# Notebook: a minibinder on an arginine-lined helical face

An arginine, reached by both polar and apolar side chains of the binder, is the most distinctive feature of this site. It belongs to a Sigma-70 family RNA polymerase sigma factor from Bryobacterales, and the chain used here may be one domain of that protein. Sigma factors guide RNA polymerase to promoters. The binder is a minibinder of 63 residues.

Target sequence: MTTDFQSFYQQHSQTVFRTALRVTGNPADAEDVLQTVFMRLLKSDQRDNPRFAAEAYLRRAATNASIDIIRRRNSQNETSLELGRERAGPESTAFLKQRLREALSKIPPQDAELFCLKHLEGLSYEELSEQFGIERGTVASRLHRIRHTLQFEIAK

Starting binder sequence: MTKEELEAANNVVVMSVKLELFPDLKEVKKVSKEILKKVSKFDYKYFEPHELDAVKFLKKILK

No experiment stands behind these notes: the structures are computed, and so is every effect on binding.

The arginine is the target's R22. In the starting model, the binder's N10 hydrogen-bonds to it, V13 lies against it, and E48 and E51 form salt bridges with it. The target's R18 and R59 add more positive charge nearby. Further along, the target's L96 offers an apolar surface to binder helices 1 and 2, while F115, H119, R147 and Q151 meet the far end of helix 1. The binder's F22 reaches I154 and A155.

Each step tests one substitution on the baseline, the best design so far. A substitution that ranks higher joins the baseline; any other is set aside.

## Step 1: M to F at position 15

M15 sits on binder helix 1, and the substitution swaps its flexible side chain for an aromatic ring. The new design ranks far lower, so the baseline keeps M15. Both M15 and F15 rest against the target's L96. Around F15, however, V28 and V31 on helix 2 lose their contacts with L96, and V31 also loses T93. The bulky, stiffer ring probably disturbs how the two helices share this apolar patch.

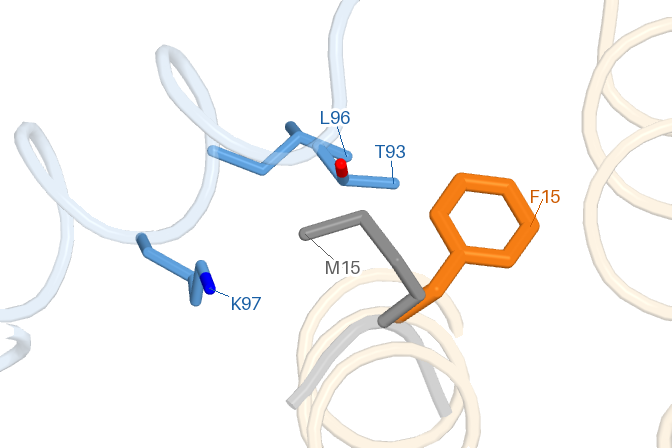
Close-up of M to F at position 15, with the old side chain gray, the new one orange and the target's T93, L96 and K97 blue. Dashes in these pictures mark polar contacts in a single prediction; the text goes by what most predictions agree on, which may be fewer bonds.

## Step 2: F to Y at position 22

F22 lies in the loop after helix 1, and tyrosine adds a hydroxyl to the same ring. This version ranks lower than the baseline, which stays unchanged. F22 nestles against the target's Q151, I154 and A155. Y22 keeps the first two contacts and hydrogen-bonds to the backbone of Q151 and A155, but no longer lies against A155's side. The likely reason is that the added polar group suits this partly apolar pocket less well, even with hydrogen bonds to satisfy it.

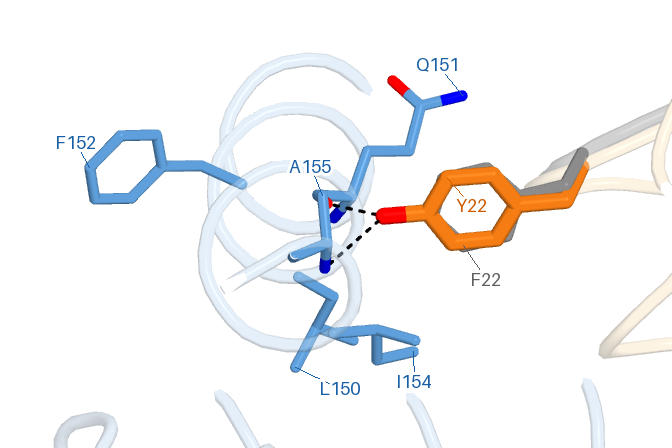
Close-up of F to Y at position 22, with the target's L150, Q151, F152, I154 and A155 drawn.

## Step 3: E to P at position 20

E20 is near the end of helix 1, where proline now takes its place. The result ranks far lower, and E20 remains in the baseline. E20 hydrogen-bonds to the target's H119; P20 loses that link, though its backbone hydrogen-bonds to R147. Elsewhere V14 loses K97 and Y46 loses its backbone hydrogen bond to R18, while K18 gains L100. Proline fits poorly within most helices, so a disturbed helix may well add to the loss of the polar side chain.

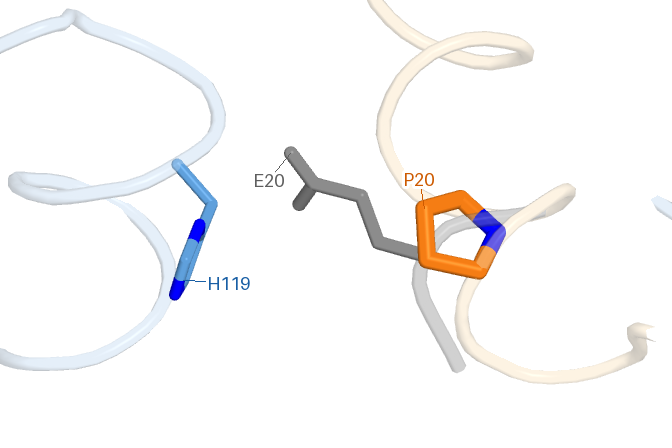
Close-up of E to P at position 20, with the target's H119 drawn.

## Step 4: L to V at position 21

L21 closes helix 1, and valine shortens its side chain. The substitution ranks far lower and does not enter the baseline. L21 lies against R147 and Q151, and its backbone hydrogen-bonds to Q151. V21 keeps the backbone bond and R147, trading the side contact with Q151 for one with F115. New contacts from V17 to L120 and from H50 to R22 do not rescue the design. Valine is probably too short to fill leucine's place here.

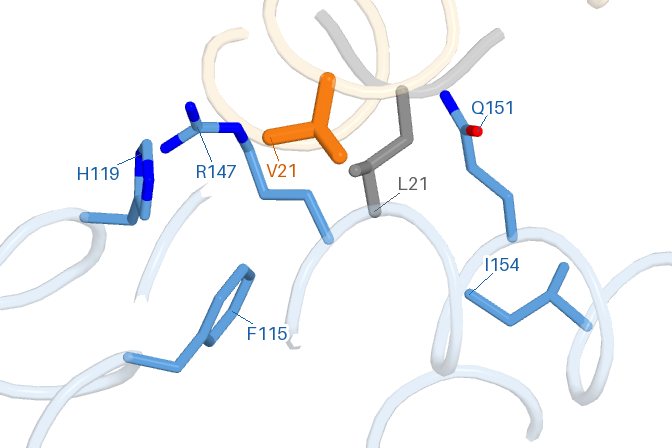
Close-up of L to V at position 21, with the target's F115, H119, R147, Q151 and I154 drawn.

## Step 5: L to E at position 21

The same position now receives a glutamate, which is longer than valine and negatively charged. It too ranks far lower, leaving L21 in place. E21 forms a salt bridge with the target's R147, touches H119 and keeps the backbone bond to Q151, but the side contact with Q151 disappears. F22 also gains F115 and L150. A plausible reading is that the new charge pairing does not repay the loss of an apolar side chain.

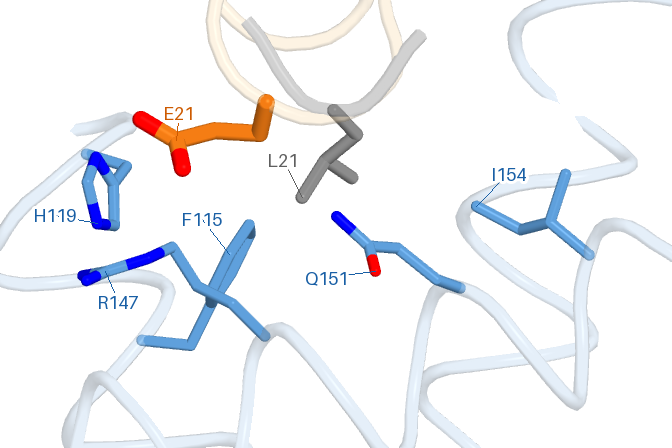
Close-up of L to E at position 21, with the target's F115, H119, R147, Q151 and I154 drawn.

## Step 6: N to Y at position 10

N10 faces the target from helix 1, and tyrosine makes it much larger and aromatic. The design ranks lower; the baseline holds N10. The asparagine both touches R22 and hydrogen-bonds to it. Y10 spreads over L21, R22, G25 and K97 of the target and hydrogen-bonds to K97 instead. Its wider reach comes at the cost of the R22 hydrogen bond, which may be why the compact polar residue is preferred.

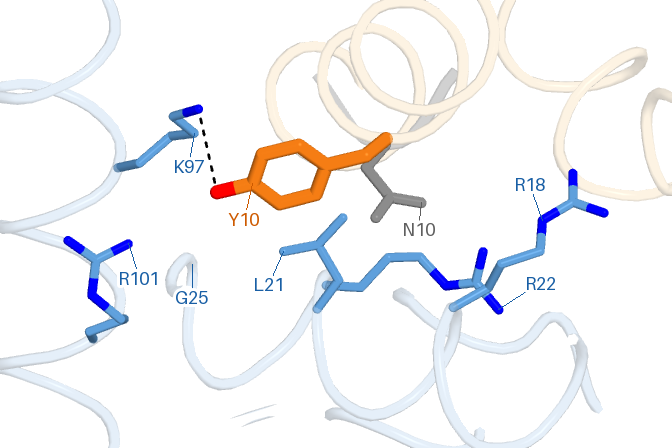
Close-up of N to Y at position 10, with the target's R18, L21, R22, G25, K97 and R101 drawn.

## Step 7: V to Q at position 17

V17 lies on helix 1 beside the target's F115 and H119. Glutamine brings a longer, polar side chain, and the design ranks lower, so valine stays. Q17 hydrogen-bonds to H119 and reaches L120, but gives up F115. Nearby, N10 gains a hydrogen bond to the backbone of R18, V14 touches R22 and I35 touches T93. These extra contacts do not offset the change, perhaps because a long polar chain is a poor partner for F115.

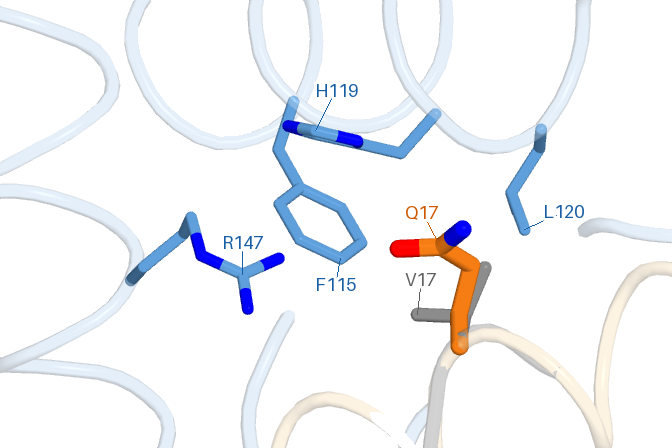
Close-up of V to Q at position 17, with the target's F115, H119, L120 and R147 drawn.

## Step 8: V to I at position 14

V14 is on helix 1, and isoleucine enlarges it slightly while keeping it apolar and branched. This one ranks higher and becomes part of the baseline. V14 lies against the target's K97; I14 keeps that contact and adds R22. V17 also gains L120. The extra carbon probably covers more of the alkyl parts of these two long, charged side chains.

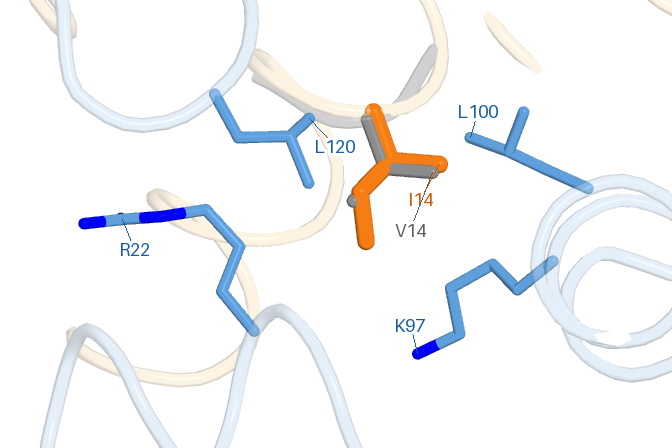
Close-up of V to I at position 14, with the target's R22, K97, L100 and L120 drawn.

## Step 9: V to F at position 31

V31 sits on helix 2, and a large aromatic ring replaces it on the I14 baseline. The outcome ranks far lower, and V31 is retained. In this baseline V31 touches the target's T93 and L96. F31 keeps L96 but exchanges T93 for E91, while E27 loses its own contact with E91 and I35 picks up T93. The ring is probably too large for the space that valine occupies.

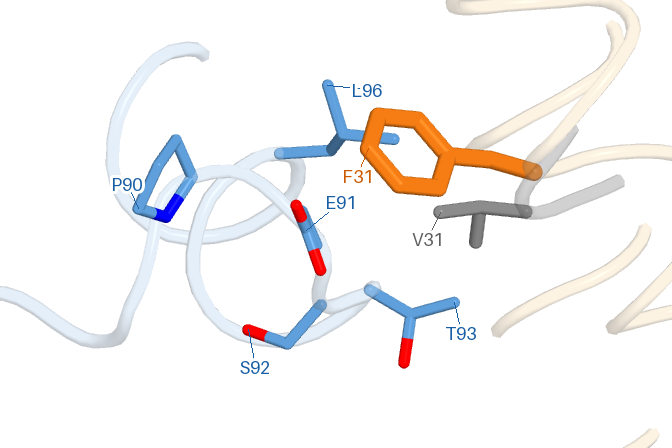
Close-up of V to F at position 31, with the target's P90, E91, S92, T93 and L96 drawn.

## Step 10: E to K at position 7

E7 is on helix 1, and lysine reverses its charge. The variant ranks far lower and is set aside. Neither E7 nor K7 has a steady contact with the target; the one listed change is that V17 loses L120. The contacts do not explain so large a drop. Added positive charge may be unwelcome near an arginine-rich surface, but that is only a possibility.

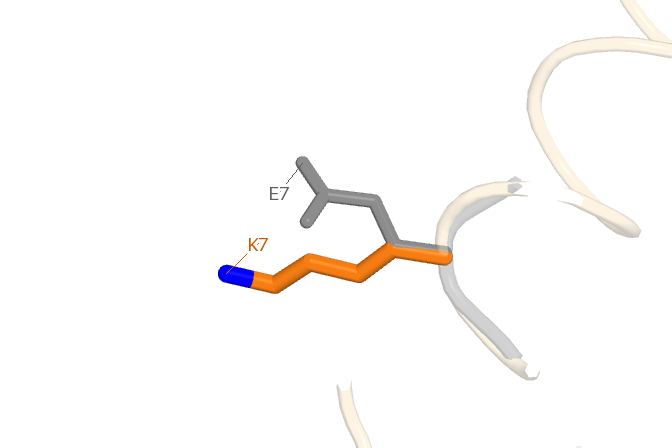
Close-up of E to K at position 7, where no target residue is near enough to be drawn.

## Step 11: M to F at position 15, on the I14 baseline

The phenylalanine at position 15 returns, now with I14 beside it on helix 1. It ranks far lower again, and M15 stays. F15 still rests against the target's L96, as M15 does. This time L6 loses L21, K18 loses its hydrogen bond to the backbone of L96, and E27 loses E91. E48 also comes close to the target's E55, a like charge. The ring's bulk remains the simplest explanation, since the direct contact is kept.

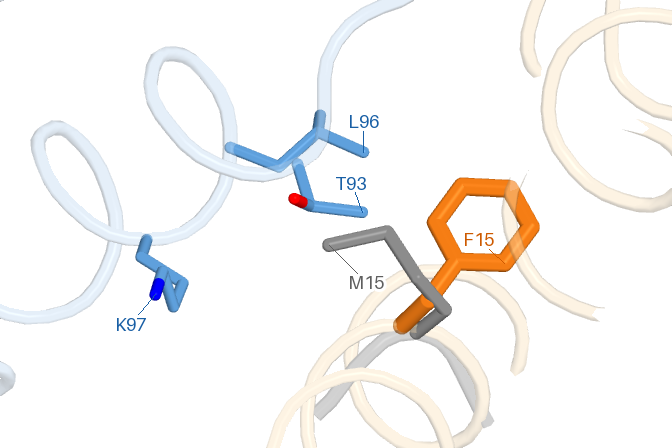
Close-up of M to F at position 15 on the I14 baseline, with the target's T93, L96 and K97 drawn.

## Step 12: V to I at position 28

V28 faces the target's L96 from helix 2, and isoleucine adds a single carbon. Even so, the design ranks far lower, and the baseline keeps valine. I28 holds the same contact with L96, and the only listed loss is V17's touch on L120. These contacts account for little of the drop; tight space around position 28 is a tentative explanation.

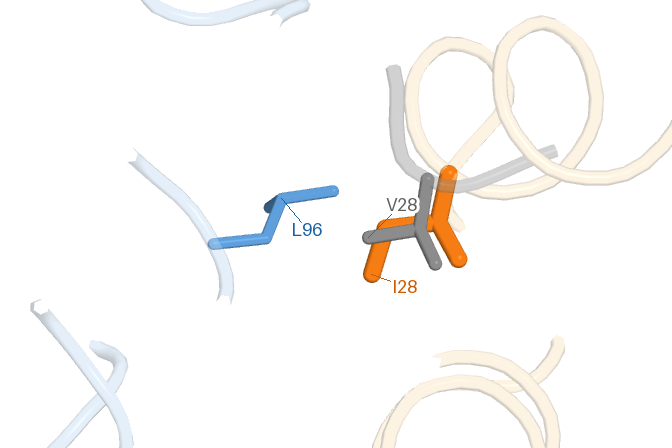
Close-up of V to I at position 28, with the target's L96 drawn.

## Step 13: L to D at position 21

At the end of helix 1, aspartate brings a shorter acid than the glutamate of step 5. It ranks far lower, and L21 stays. D21 keeps R147, Q151 and the backbone bond, and adds a salt bridge with R147. Yet V17 loses L120, K18 loses the backbone of L96, and E20 loses H119; V31 gains S92. As with glutamate, pairing with R147 apparently does not make up for replacing an apolar residue with a charged one.

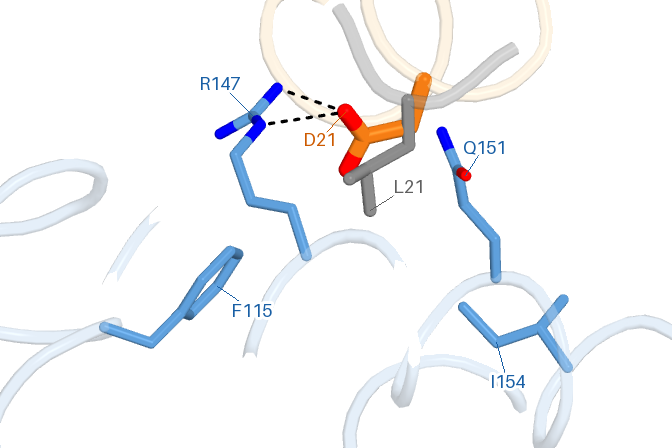
Close-up of L to D at position 21, with the target's F115, R147, Q151 and I154 drawn.

## Step 14: V to L at position 17

Leucine lengthens the helix 1 side chain at position 17 without making it polar. The design ranks far lower, so V17 stays. In the I14 baseline, V17 touches F115, H119 and L120; L17 keeps the first two and loses L120. L6 loses L21, I14 loses R22 and E20 loses H119. Glutamine, also longer than valine, falls short here too, so limited room is a reasonable inference.

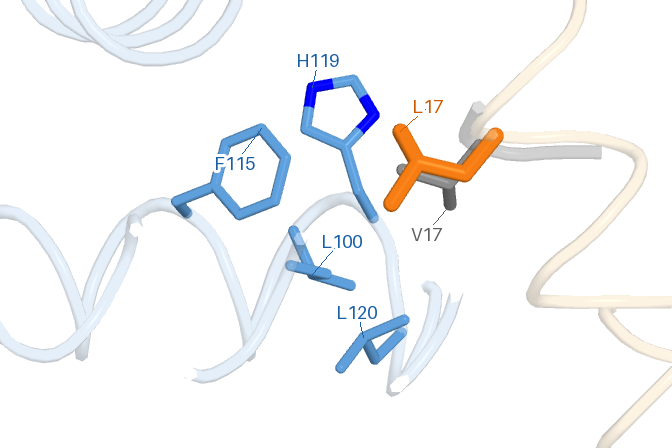
Close-up of V to L at position 17, with the target's L100, F115, H119 and L120 drawn.

## Step 15: L to I at position 21

Isoleucine has the same number of carbons as leucine but branches closer to the backbone. It ranks far lower nonetheless, and the baseline is unchanged. I21 keeps its side contact and backbone bond with Q151, but swaps R147 for F115; I35 gains T93. Apolar character alone seems insufficient at this position, and leucine's particular shape probably matters.

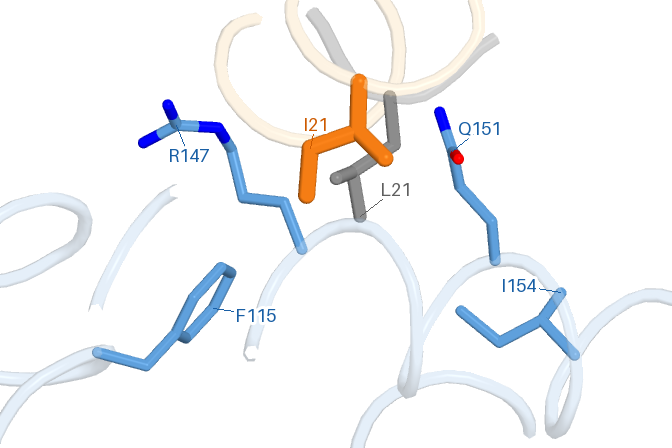
Close-up of L to I at position 21, with the target's F115, R147, Q151 and I154 drawn.

## Step 16: E to K at position 51

E51 is on helix 3, and lysine reverses its charge. The design ranks far lower, and E51 remains. The glutamate forms salt bridges with the target's R18 and R22. For K51 the model settles on no reliable placement, so its contacts cannot be read. Bringing a positive side chain towards two arginines would be expected to cause repulsion where there was attraction.

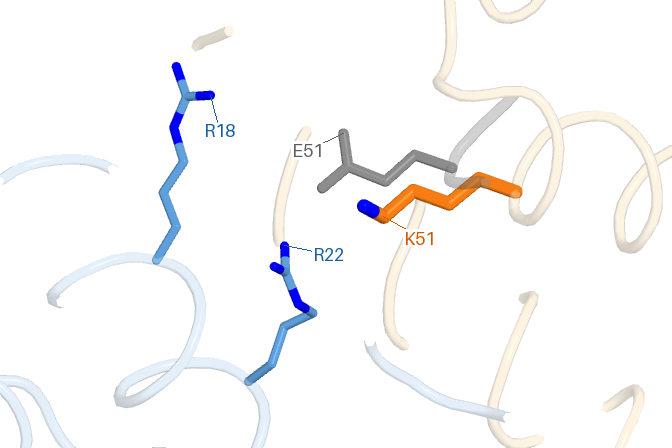
Close-up of E to K at position 51, with the target's R18 and R22 drawn.

## Step 17: K to L at position 18

K18 lies on helix 1, and leucine removes its charge while keeping a sizeable side chain. This version ranks higher, and L18 joins I14 in the baseline. K18 touches the target's L96 and hydrogen-bonds to its backbone; L18 gives up the hydrogen bond but keeps the contact. An apolar side chain probably suits L96 better than a charged one, enough to outweigh the lost bond.

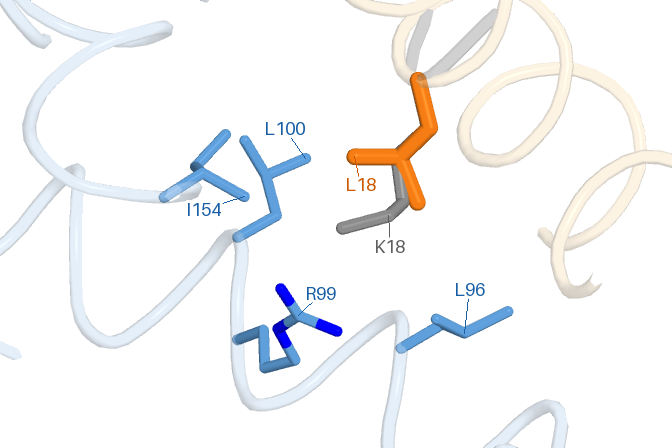
Close-up of K to L at position 18, with the target's L96, R99, L100 and I154 drawn.

## Step 18: E to Q at position 27

E27 is on helix 2, and glutamine keeps its approximate size while removing the charge. The two designs rank level, so the baseline keeps E27. Both side chains touch the target's E91, and I35 gains T93 in the new model. Relief from like charge beside E91 might be expected to help, but no clear benefit appears.

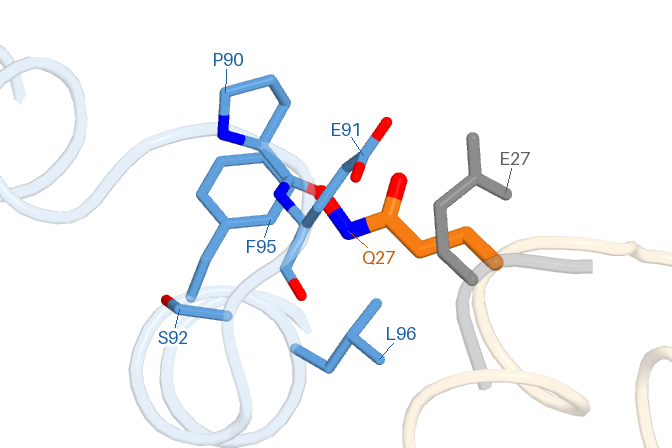
Close-up of E to Q at position 27, with the target's P90, E91, S92, F95 and L96 drawn.

## Step 19: E to F at position 48

E48 sits in the loop before helix 3, and phenylalanine trades its charge for an aromatic ring. The outcome ranks about level with the baseline, which retains E48. The glutamate touches R18 and forms salt bridges with R18 and R59. F48 loses those bridges but lies against T15 and R18, while H50 gains a hydrogen bond to R22. An aromatic ring can sit favorably against arginine, which may balance the lost charge pairing.

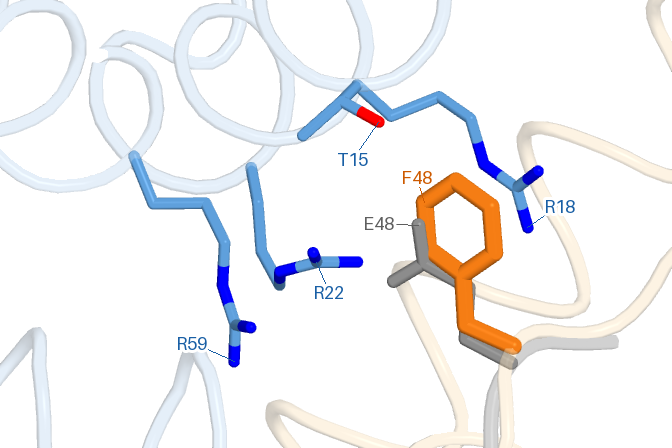
Close-up of E to F at position 48, with the target's T15, R18, R22 and R59 drawn.

## The final design

The best design carries I14 and L18, and ranks far higher than the start. Its interface is modelled with confidence.

Final binder sequence: MTKEELEAANNVVIMSVLLELFPDLKEVKKVSKEILKKVSKFDYKYFEPHELDAVKFLKKILK

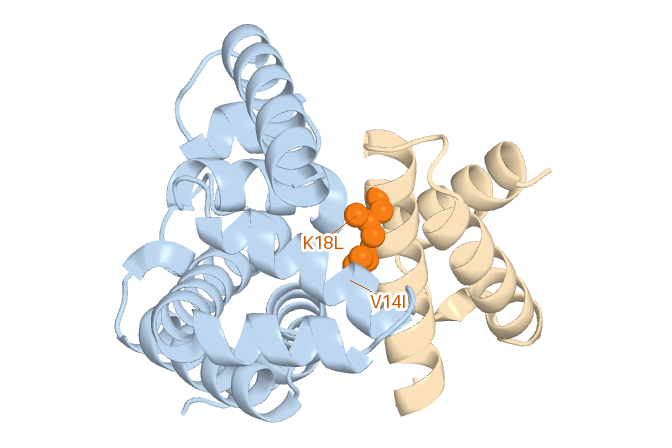
The whole final complex, with the target pale blue, the binder pale orange and the side chains that differ from the start shown as orange spheres.

## What this target wants from a binder

The predictions favor a helix 1 that is mostly apolar where it meets the target, with side chains of closely matched size. At position 14, isoleucine is preferred to valine beside R22 and K97. At position 18, leucine is preferred to lysine against L96, even without the hydrogen bond. Position 17 favors compact valine over glutamine or leucine. Position 21 is the most thoroughly tested: leucine outranks valine, isoleucine, aspartate and glutamate, so neither another apolar shape nor a salt bridge with R147 is an adequate substitute.

Around L96, the predictions favor M15, V28 and V31 over the bulkier replacements tried. Larger is therefore not a general rule: one added carbon helps at position 14 and hurts at 28. In the loop, F22 is preferred to tyrosine beside I154 and A155.

Polar groups matter where they meet the arginines and H119. The predictions favor a small asparagine at position 10 near R22, and an acid rather than lysine at position 51 near R18 and R22. Position 48 is more tolerant, with glutamate and phenylalanine ranking level. E20 is better kept than replaced by proline, though that test cannot separate the lost H119 bond from harm to the helix. Position 27 accepts glutamate or glutamine.

What to avoid, on these predictions, is positive charge at position 51, acids at 21, and aromatic bulk at 15 or 31. Lysine at position 7 is also disfavored, for reasons the contacts leave open.